# Fitting a minibinder to a bacterial four-helix bundle

Our target is a bacterial four-helix bundle protein, or possibly one domain of it: MARYEHLPIFKDVYDFNLHFFKLSRGFPKDIKYGLSQEIKEQTSLLLDQIILANDNIDKRQYLKKAESCIELIKIKTRMLRDLEVLSIKSYGFIFAWLIKISKQITAWKTWSEKEH

Our starting design is a minibinder of 93 residues: SSERDLKDLKEDLKEMLKYLKNYKKSKKNGGSHHGSSGSGESLFKNPDVLFEVAKEILPVAKAAVEKYSDSDNKELLEEVKELIEELEKFLKQ

The two are predicted to dock like this:
Amino acid sequence: MARYEHLPIFKDVYDFNLHFFKLSRGFPKDIKYGLSQEIKEQTSLLLDQIILANDNIDKRQYLKKAESCIELIKIKTRMLRDLEVLSIKSYGFIFAWLIKISKQITAWKTWSEKEH
Amino acid sequence: SSERDLKDLKEDLKEMLKYLKNYKKSKKNGGSHHGSSGSGESLFKNPDVLFEVAKEILPVAKAAVEKYSDSDNKELLEEVKELIEELEKFLKQ
């Protein structure tokens, strides 16, 4: 059993990825294959950084990159709201999800910095 | 439509205020909390997240009201404005 699959942050990002993929099926074509794809790519990269952070004793570089990924996802998701692709309800729900992920990354990064 | 968008906004603001008021009541009584992933309502029960979501939604809601300021349904528009004001007051504490 892979140890990263038990991390709450991995589950949250994995489930966000599935949710966003399903949600994006209803987006306009230019958004679906543009901005939505960019969000999916950043989410995939974020999962990679979580796996690498879990697999390495010194986690700092991976968690710094993870922070960058989640910030880009937040910005691009706000763009979806500003373009009115997302309802205010959907945006609020997604933003809550992203904040929960972001706080876990920050906590883990802070912990890793104290250990090195 | 603008009326559909305003109705959705009204319901979202009401639900958000409900969770904020429940948190304030629970905090005063020393209640504990927990969160689980995968549910929107469980996400709003996390106080560290709830306040950040409210802060983010407020300018979005104000922009929506401004966009629809000429709506024929002035009663709905006023209801939404009142909910925005209530949210602002709550966030200032």

The site is mostly helical. The target offers a largely nonpolar surface made of Ile88, Tyr91, Gly92, Phe93, Phe95, Ala96, Trp97 and Ile99, along with the charges of Arg78, Arg81, Glu84, Lys89, Lys100 and Lys103. The binder meets it with helix 2, part of helix 1 and the loop between them.

We compare each mutant with the incumbent, the best design so far. All the structures and binding effects here are computed, and would need confirming by experiment.

## Helix 2 and the connecting loop

We begin with V60I, in the binder's helix 2. As far as predicted binding goes, this swap is beneficial. Valine rests against the target's Arg81 and Ile88, while isoleucine keeps both and also reaches Arg78 and Tyr91. The extra carbon probably fills space that valine leaves open. This mutant becomes the incumbent.

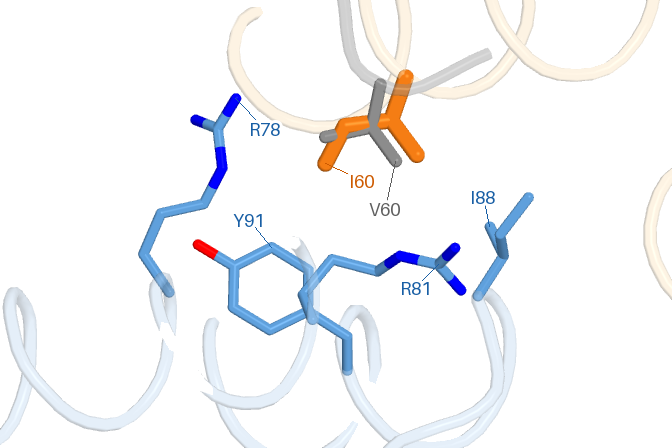
V60I with the old side chain in gray, the new one in orange, and the target's Arg78, Arg81, Ile88 and Tyr91 in blue. These views use one predicted model apiece and draw its polar contacts as dashes; the text counts only contacts that most of the models share.

If the binder undergoes D48G, near the start of helix 2, the complex is expected to form about as readily. Aspartate only grazes the target's Lys103, and so does glycine, so there seems to be little to lose here. We keep the incumbent.

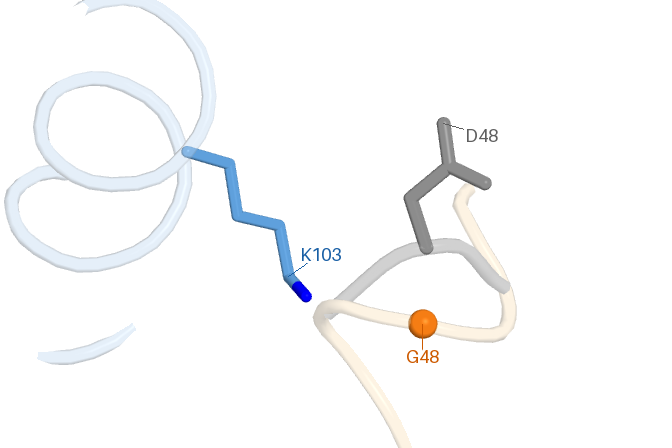
D48G beside the target's Lys103.

With I57S, the modelled grip on the target loosens. Ile57, in helix 2, lies against the target's Ile88, Tyr91 and Gly92, whereas serine makes no lasting contact. The binder's Asp12 also comes away from target Lys89, and its Ile60 from target Arg81. A small polar side chain apparently cannot cover this nonpolar patch, and Ile57 stays.

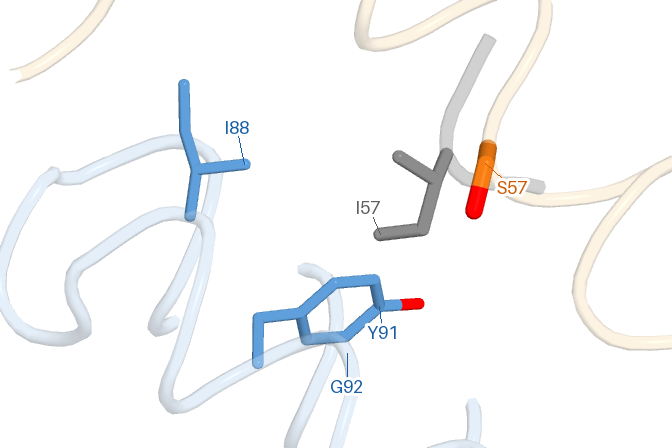
I57S with the target's Ile88, Tyr91 and Gly92.

In the loop, we can annotate L43V as neutral for predicted affinity. Leucine touches the target's Phe93, Ala96 and Trp97, and the shorter valine keeps only Ala96. That suggests these particular aromatic contacts contribute little. The incumbent keeps its leucine.

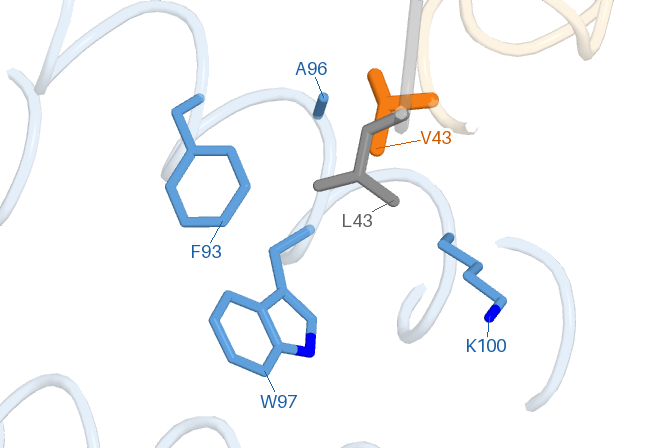
L43V with the target's Phe93, Ala96, Trp97 and Lys100.

In the S32E mutant, the computed interaction is preserved. Neither serine nor glutamate settles against the target from this loop position. Elsewhere, the binder's Asp48 comes to rest on target Lys103, with no evident benefit, and we leave the swap behind.

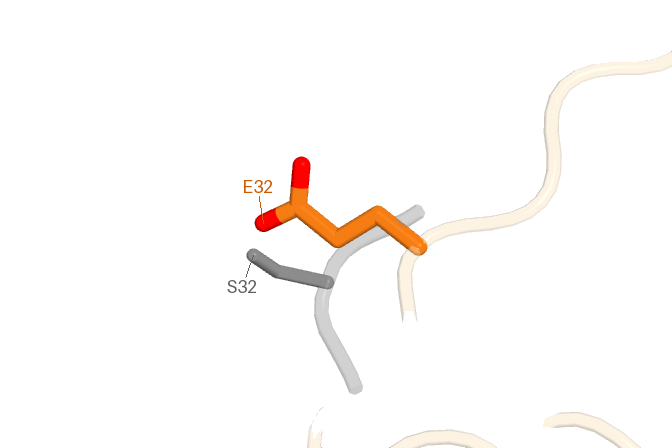
S32E, with the old binder laid onto the new pose and no target residue near enough to draw.

Now E56Q against the incumbent: in predicted binding, advantage to the incumbent. Glu56, in helix 2, forms a salt bridge with the target's Arg78, hydrogen-bonds to Tyr91, and lies against Tyr91 and Phe95. Glutamine keeps everything except the salt bridge. Because the two side chains are so close in shape, we can reasonably infer that the negative charge matters.

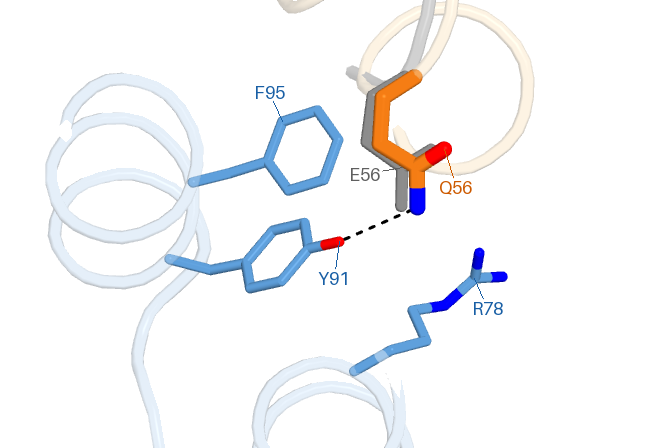
E56Q with the target's Arg78, Tyr91 and Phe95.

Back at position 57, I57N is detrimental as far as modelled binding goes. Asparagine only brushes the target's Tyr91 and Gly92 and loses Ile88, while the binder's Ile60 slips off target Arg81. New contacts from binder Asp8 to target Lys89 and from binder Asp48 to target Lys103 do not make up the difference. Asparagine is nearer to isoleucine in size than serine is, so this position probably needs nonpolar character as well as bulk. Isoleucine stays.

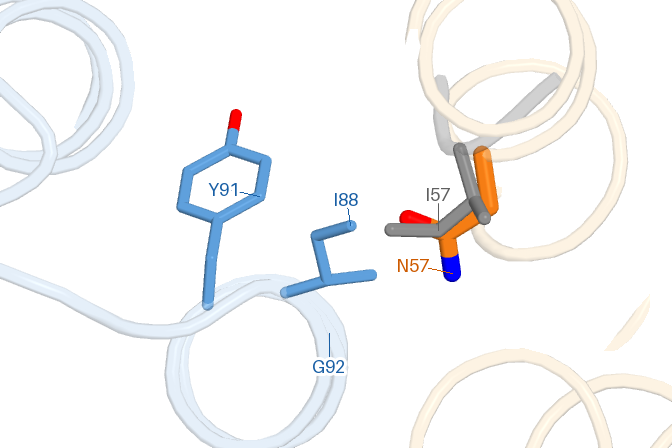
I57N with the target's Ile88, Tyr91 and Gly92.

## Helix 1 and the target's Lys89

D12I takes us to helix 1, and with this swap the complex is predicted to form more readily. Aspartate leans on the target's Lys89, whereas isoleucine sits over Gly92. Glycine has no side chain, so it plausibly leaves a hollow that a branched hydrocarbon can fill.

The neighbours adjust too. Target Lys89 gains a salt bridge from the binder's Glu11 and a contact from its Asp8, and binder Asp48 meets target Lys103. Meanwhile, the binder's Leu43 and Ile60 let go of the target's Phe93 and Arg81, respectively. The gain may come from this rearrangement as well as from the isoleucine itself. Our incumbent now carries V60I/D12I.

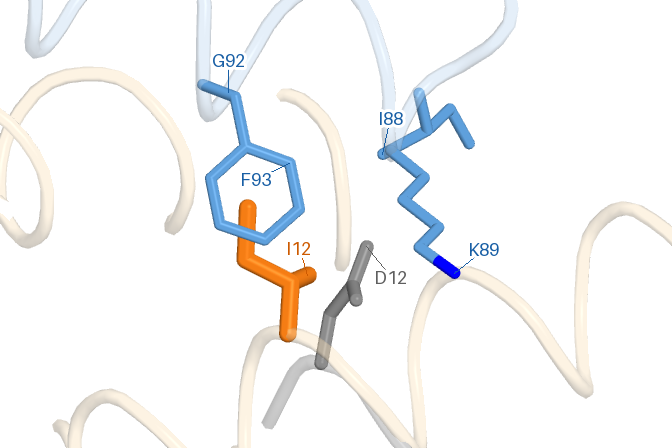
D12I with the target's Ile88, Lys89, Gly92 and Phe93.

With D8Q, one helical turn earlier, the computed grip neither tightens nor loosens. Aspartate's contact with target Lys89 gives way to a hydrogen bond from glutamine to target Ser87. The binder's Phe44 gains target Ala96, while its Leu9 loses target Ile88. It looks like an even trade, and we keep Asp8.

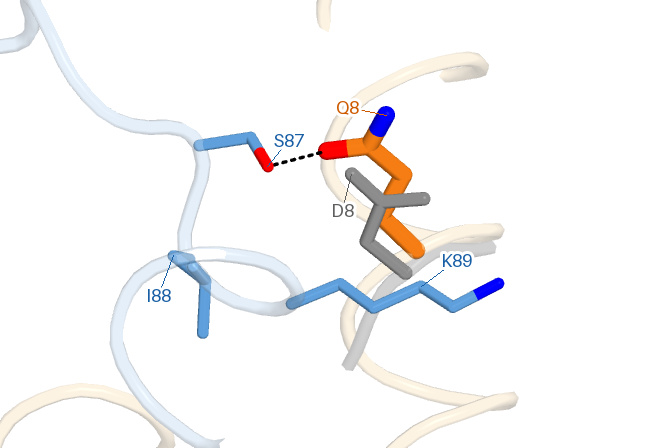
D8Q with the target's Ser87, Ile88 and Lys89.

For E15T, also in helix 1, the prediction reads affinity-neutral. Neither glutamate nor threonine holds a contact with the target, which may be why the lost charge goes unnoticed. The incumbent stands.

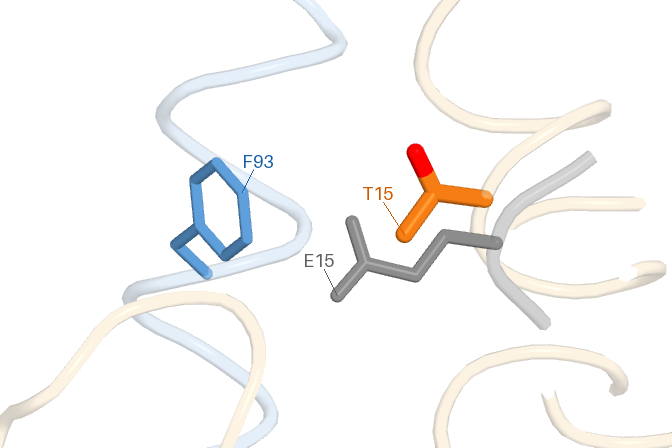
E15T with the target's Phe93.

## Around the edges of the interface

In the A64P mutant, the modelled interaction is maintained. Alanine, in helix 2, just skims the target's Ile88, and proline has no stable partner. The binder's Ile12 shifts from target Gly92 to Lys89 and Phe93, its Phe44 gains target Ala96, and its Lys67 loses a salt bridge to target Glu84. Proline usually strains a helix, so the tie is a little surprising, though these changes may offset one another. We stay with alanine.

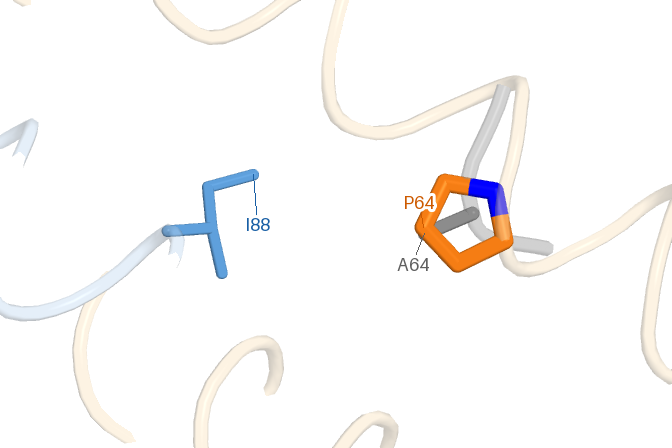
A64P beside the target's Ile88.

S36E versus the incumbent, in computed binding, is a tie. This loop position has no persistent contact with either side chain. The binder's Leu43 regains target Phe93, again suggesting that this contact counts for little, and the swap is not kept.

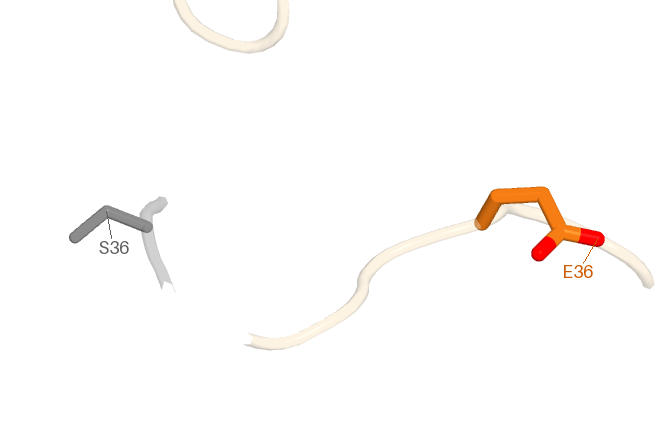
S36E, with the old binder superimposed on the new pose and no target residue close enough to show.

As far as expected binding goes, D5Y in helix 1 is neutral. Aspartate hardly reaches the target's Ile88, while the larger tyrosine rests on it. The binder also adds contacts from Ile12 to target Phe93 and from Phe44 to target Ala96, plus a salt bridge from Glu56 to target Arg81. The contacts do not explain why all this brings no gain. Asp5 stays.

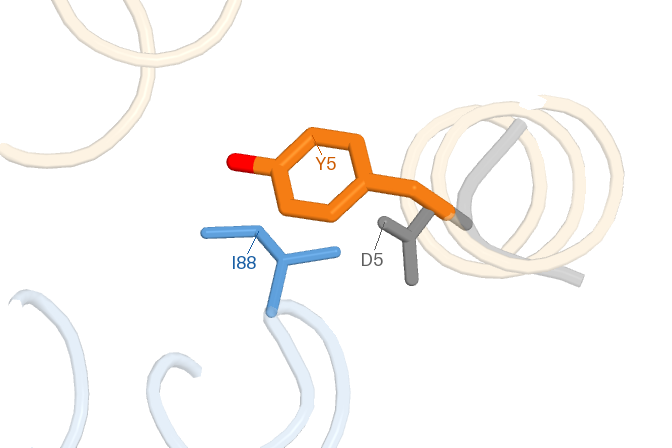
D5Y beside the target's Ile88.

If the binder undergoes K67N, far along helix 2, the complex is expected to form less readily. Lysine makes a salt bridge with the target's Glu84, and the shorter, uncharged asparagine finds no partner. Binder Phe44 picks up target Ala96, but that does not rescue the mutant. The lost charge pair is the likely cause, although A64P loses the same bridge and ties, so its value may depend on the surroundings. We keep Lys67.

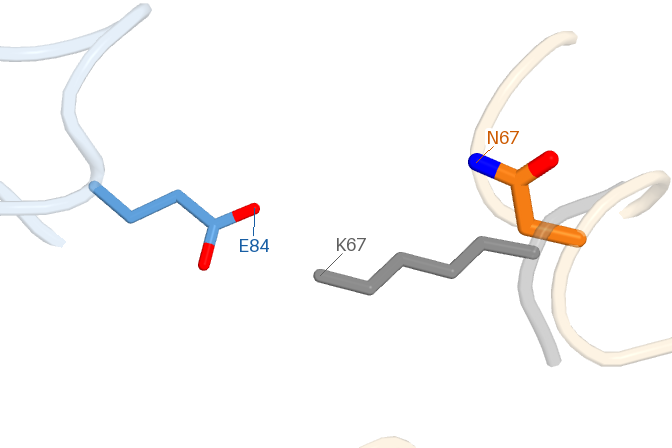
K67N with the target's Glu84.

## Where the loop meets helix 2

With N46D, in the loop, the predicted grip tightens. Asparagine has no regular contact with the target, whereas aspartate forms a salt bridge with its Lys103. The binder's nearby Asp48 now bridges to that lysine as well. The swap changes charge with almost no change in size, so electrostatic attraction is the natural explanation. The incumbent becomes V60I/D12I/N46D.

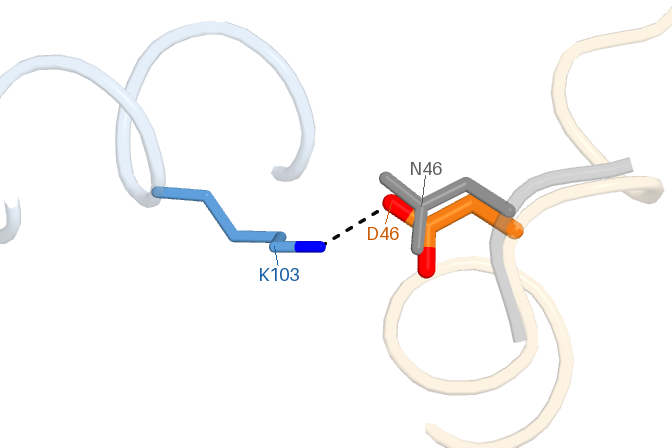
N46D with the target's Lys103.

G40L, earlier in the loop, goes down as neutral for computed affinity. Glycine has no firm contact, and leucine reaches the target's Phe93. As we saw from position 43, touching this ring seems to earn little, so we do not carry the leucine forward.

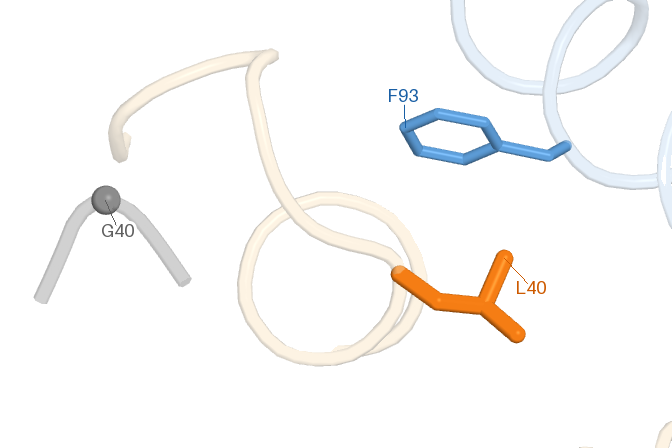
G40L with the target's Phe93, the old binder laid onto the new pose.

In the E52A mutant, the predicted interaction holds steady. Glutamate, in helix 2, lies against the target's Ile99, and alanine still does. That nonpolar neighbour presumably needs only the carbon near the backbone, in contrast to position 56, where the carboxylate has a charged partner. The incumbent is unchanged.

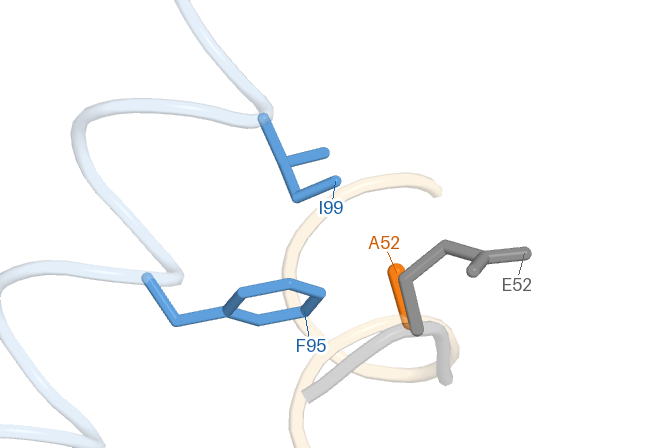
E52A with the target's Phe95 and Ile99.

Set D46Q against the incumbent, and modelled binding favors the incumbent. Glutamine gives up the salt bridge to the target's Lys103 and rests on Lys100 instead, while binder Phe44 gains target Ala96. Both neutral amides, asparagine and glutamine, fall behind aspartate at this loop position, which supports the idea that charge is what helps.

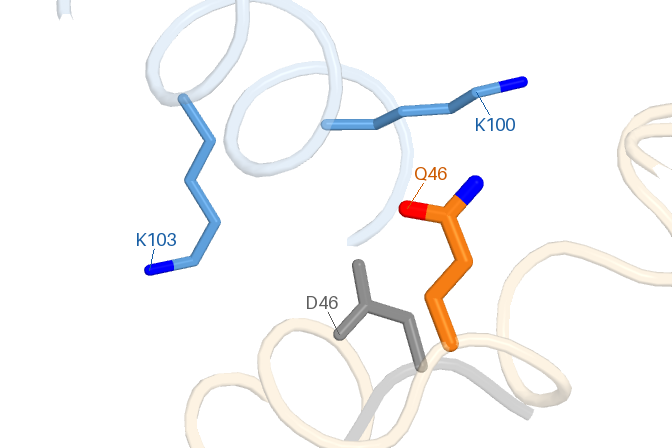
D46Q with the target's Lys100 and Lys103.

## The interface as a whole

The best design overall is V60I/D12I/N46D. It is predicted to bind far better than the starting design, and its interface is modelled with confidence.

Here is its sequence: SSERDLKDLKEILKEMLKYLKNYKKSKKNGGSHHGSSGSGESLFKDPDVLFEVAKEILPIAKAAVEKYSDSDNKELLEEVKELIEELEKFLKQ

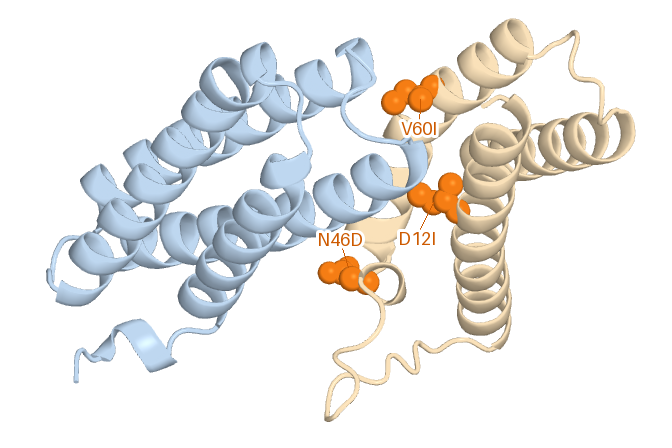
The final complex, with the target in pale blue, the binder in pale orange, and the side chains that differ from the start as orange spheres.

So what does this target want from a binder? At the centre, the predictions favor branched nonpolar side chains over the target's Ile88, Tyr91 and Gly92, supplied here by isoleucines at binder positions 12, 57 and 60. The binder's Leu9, Leu43, Val49 and Val53 extend the nonpolar cover, though of these only Leu43 is tested, and valine serves about as well there.

Around that centre, the predictions favor complementary charges: binder Glu56 for target Arg78, binder Asp46 for target Lys103 and, with less certainty about the reason, binder Lys67 for target Glu84.

They show little reward for adding acids to loop positions that lack a partner, or for reaching toward the target's Phe93. And they advise against small or polar side chains at binder position 57, and against neutral amides in place of the charges at positions 46, 56 and 67.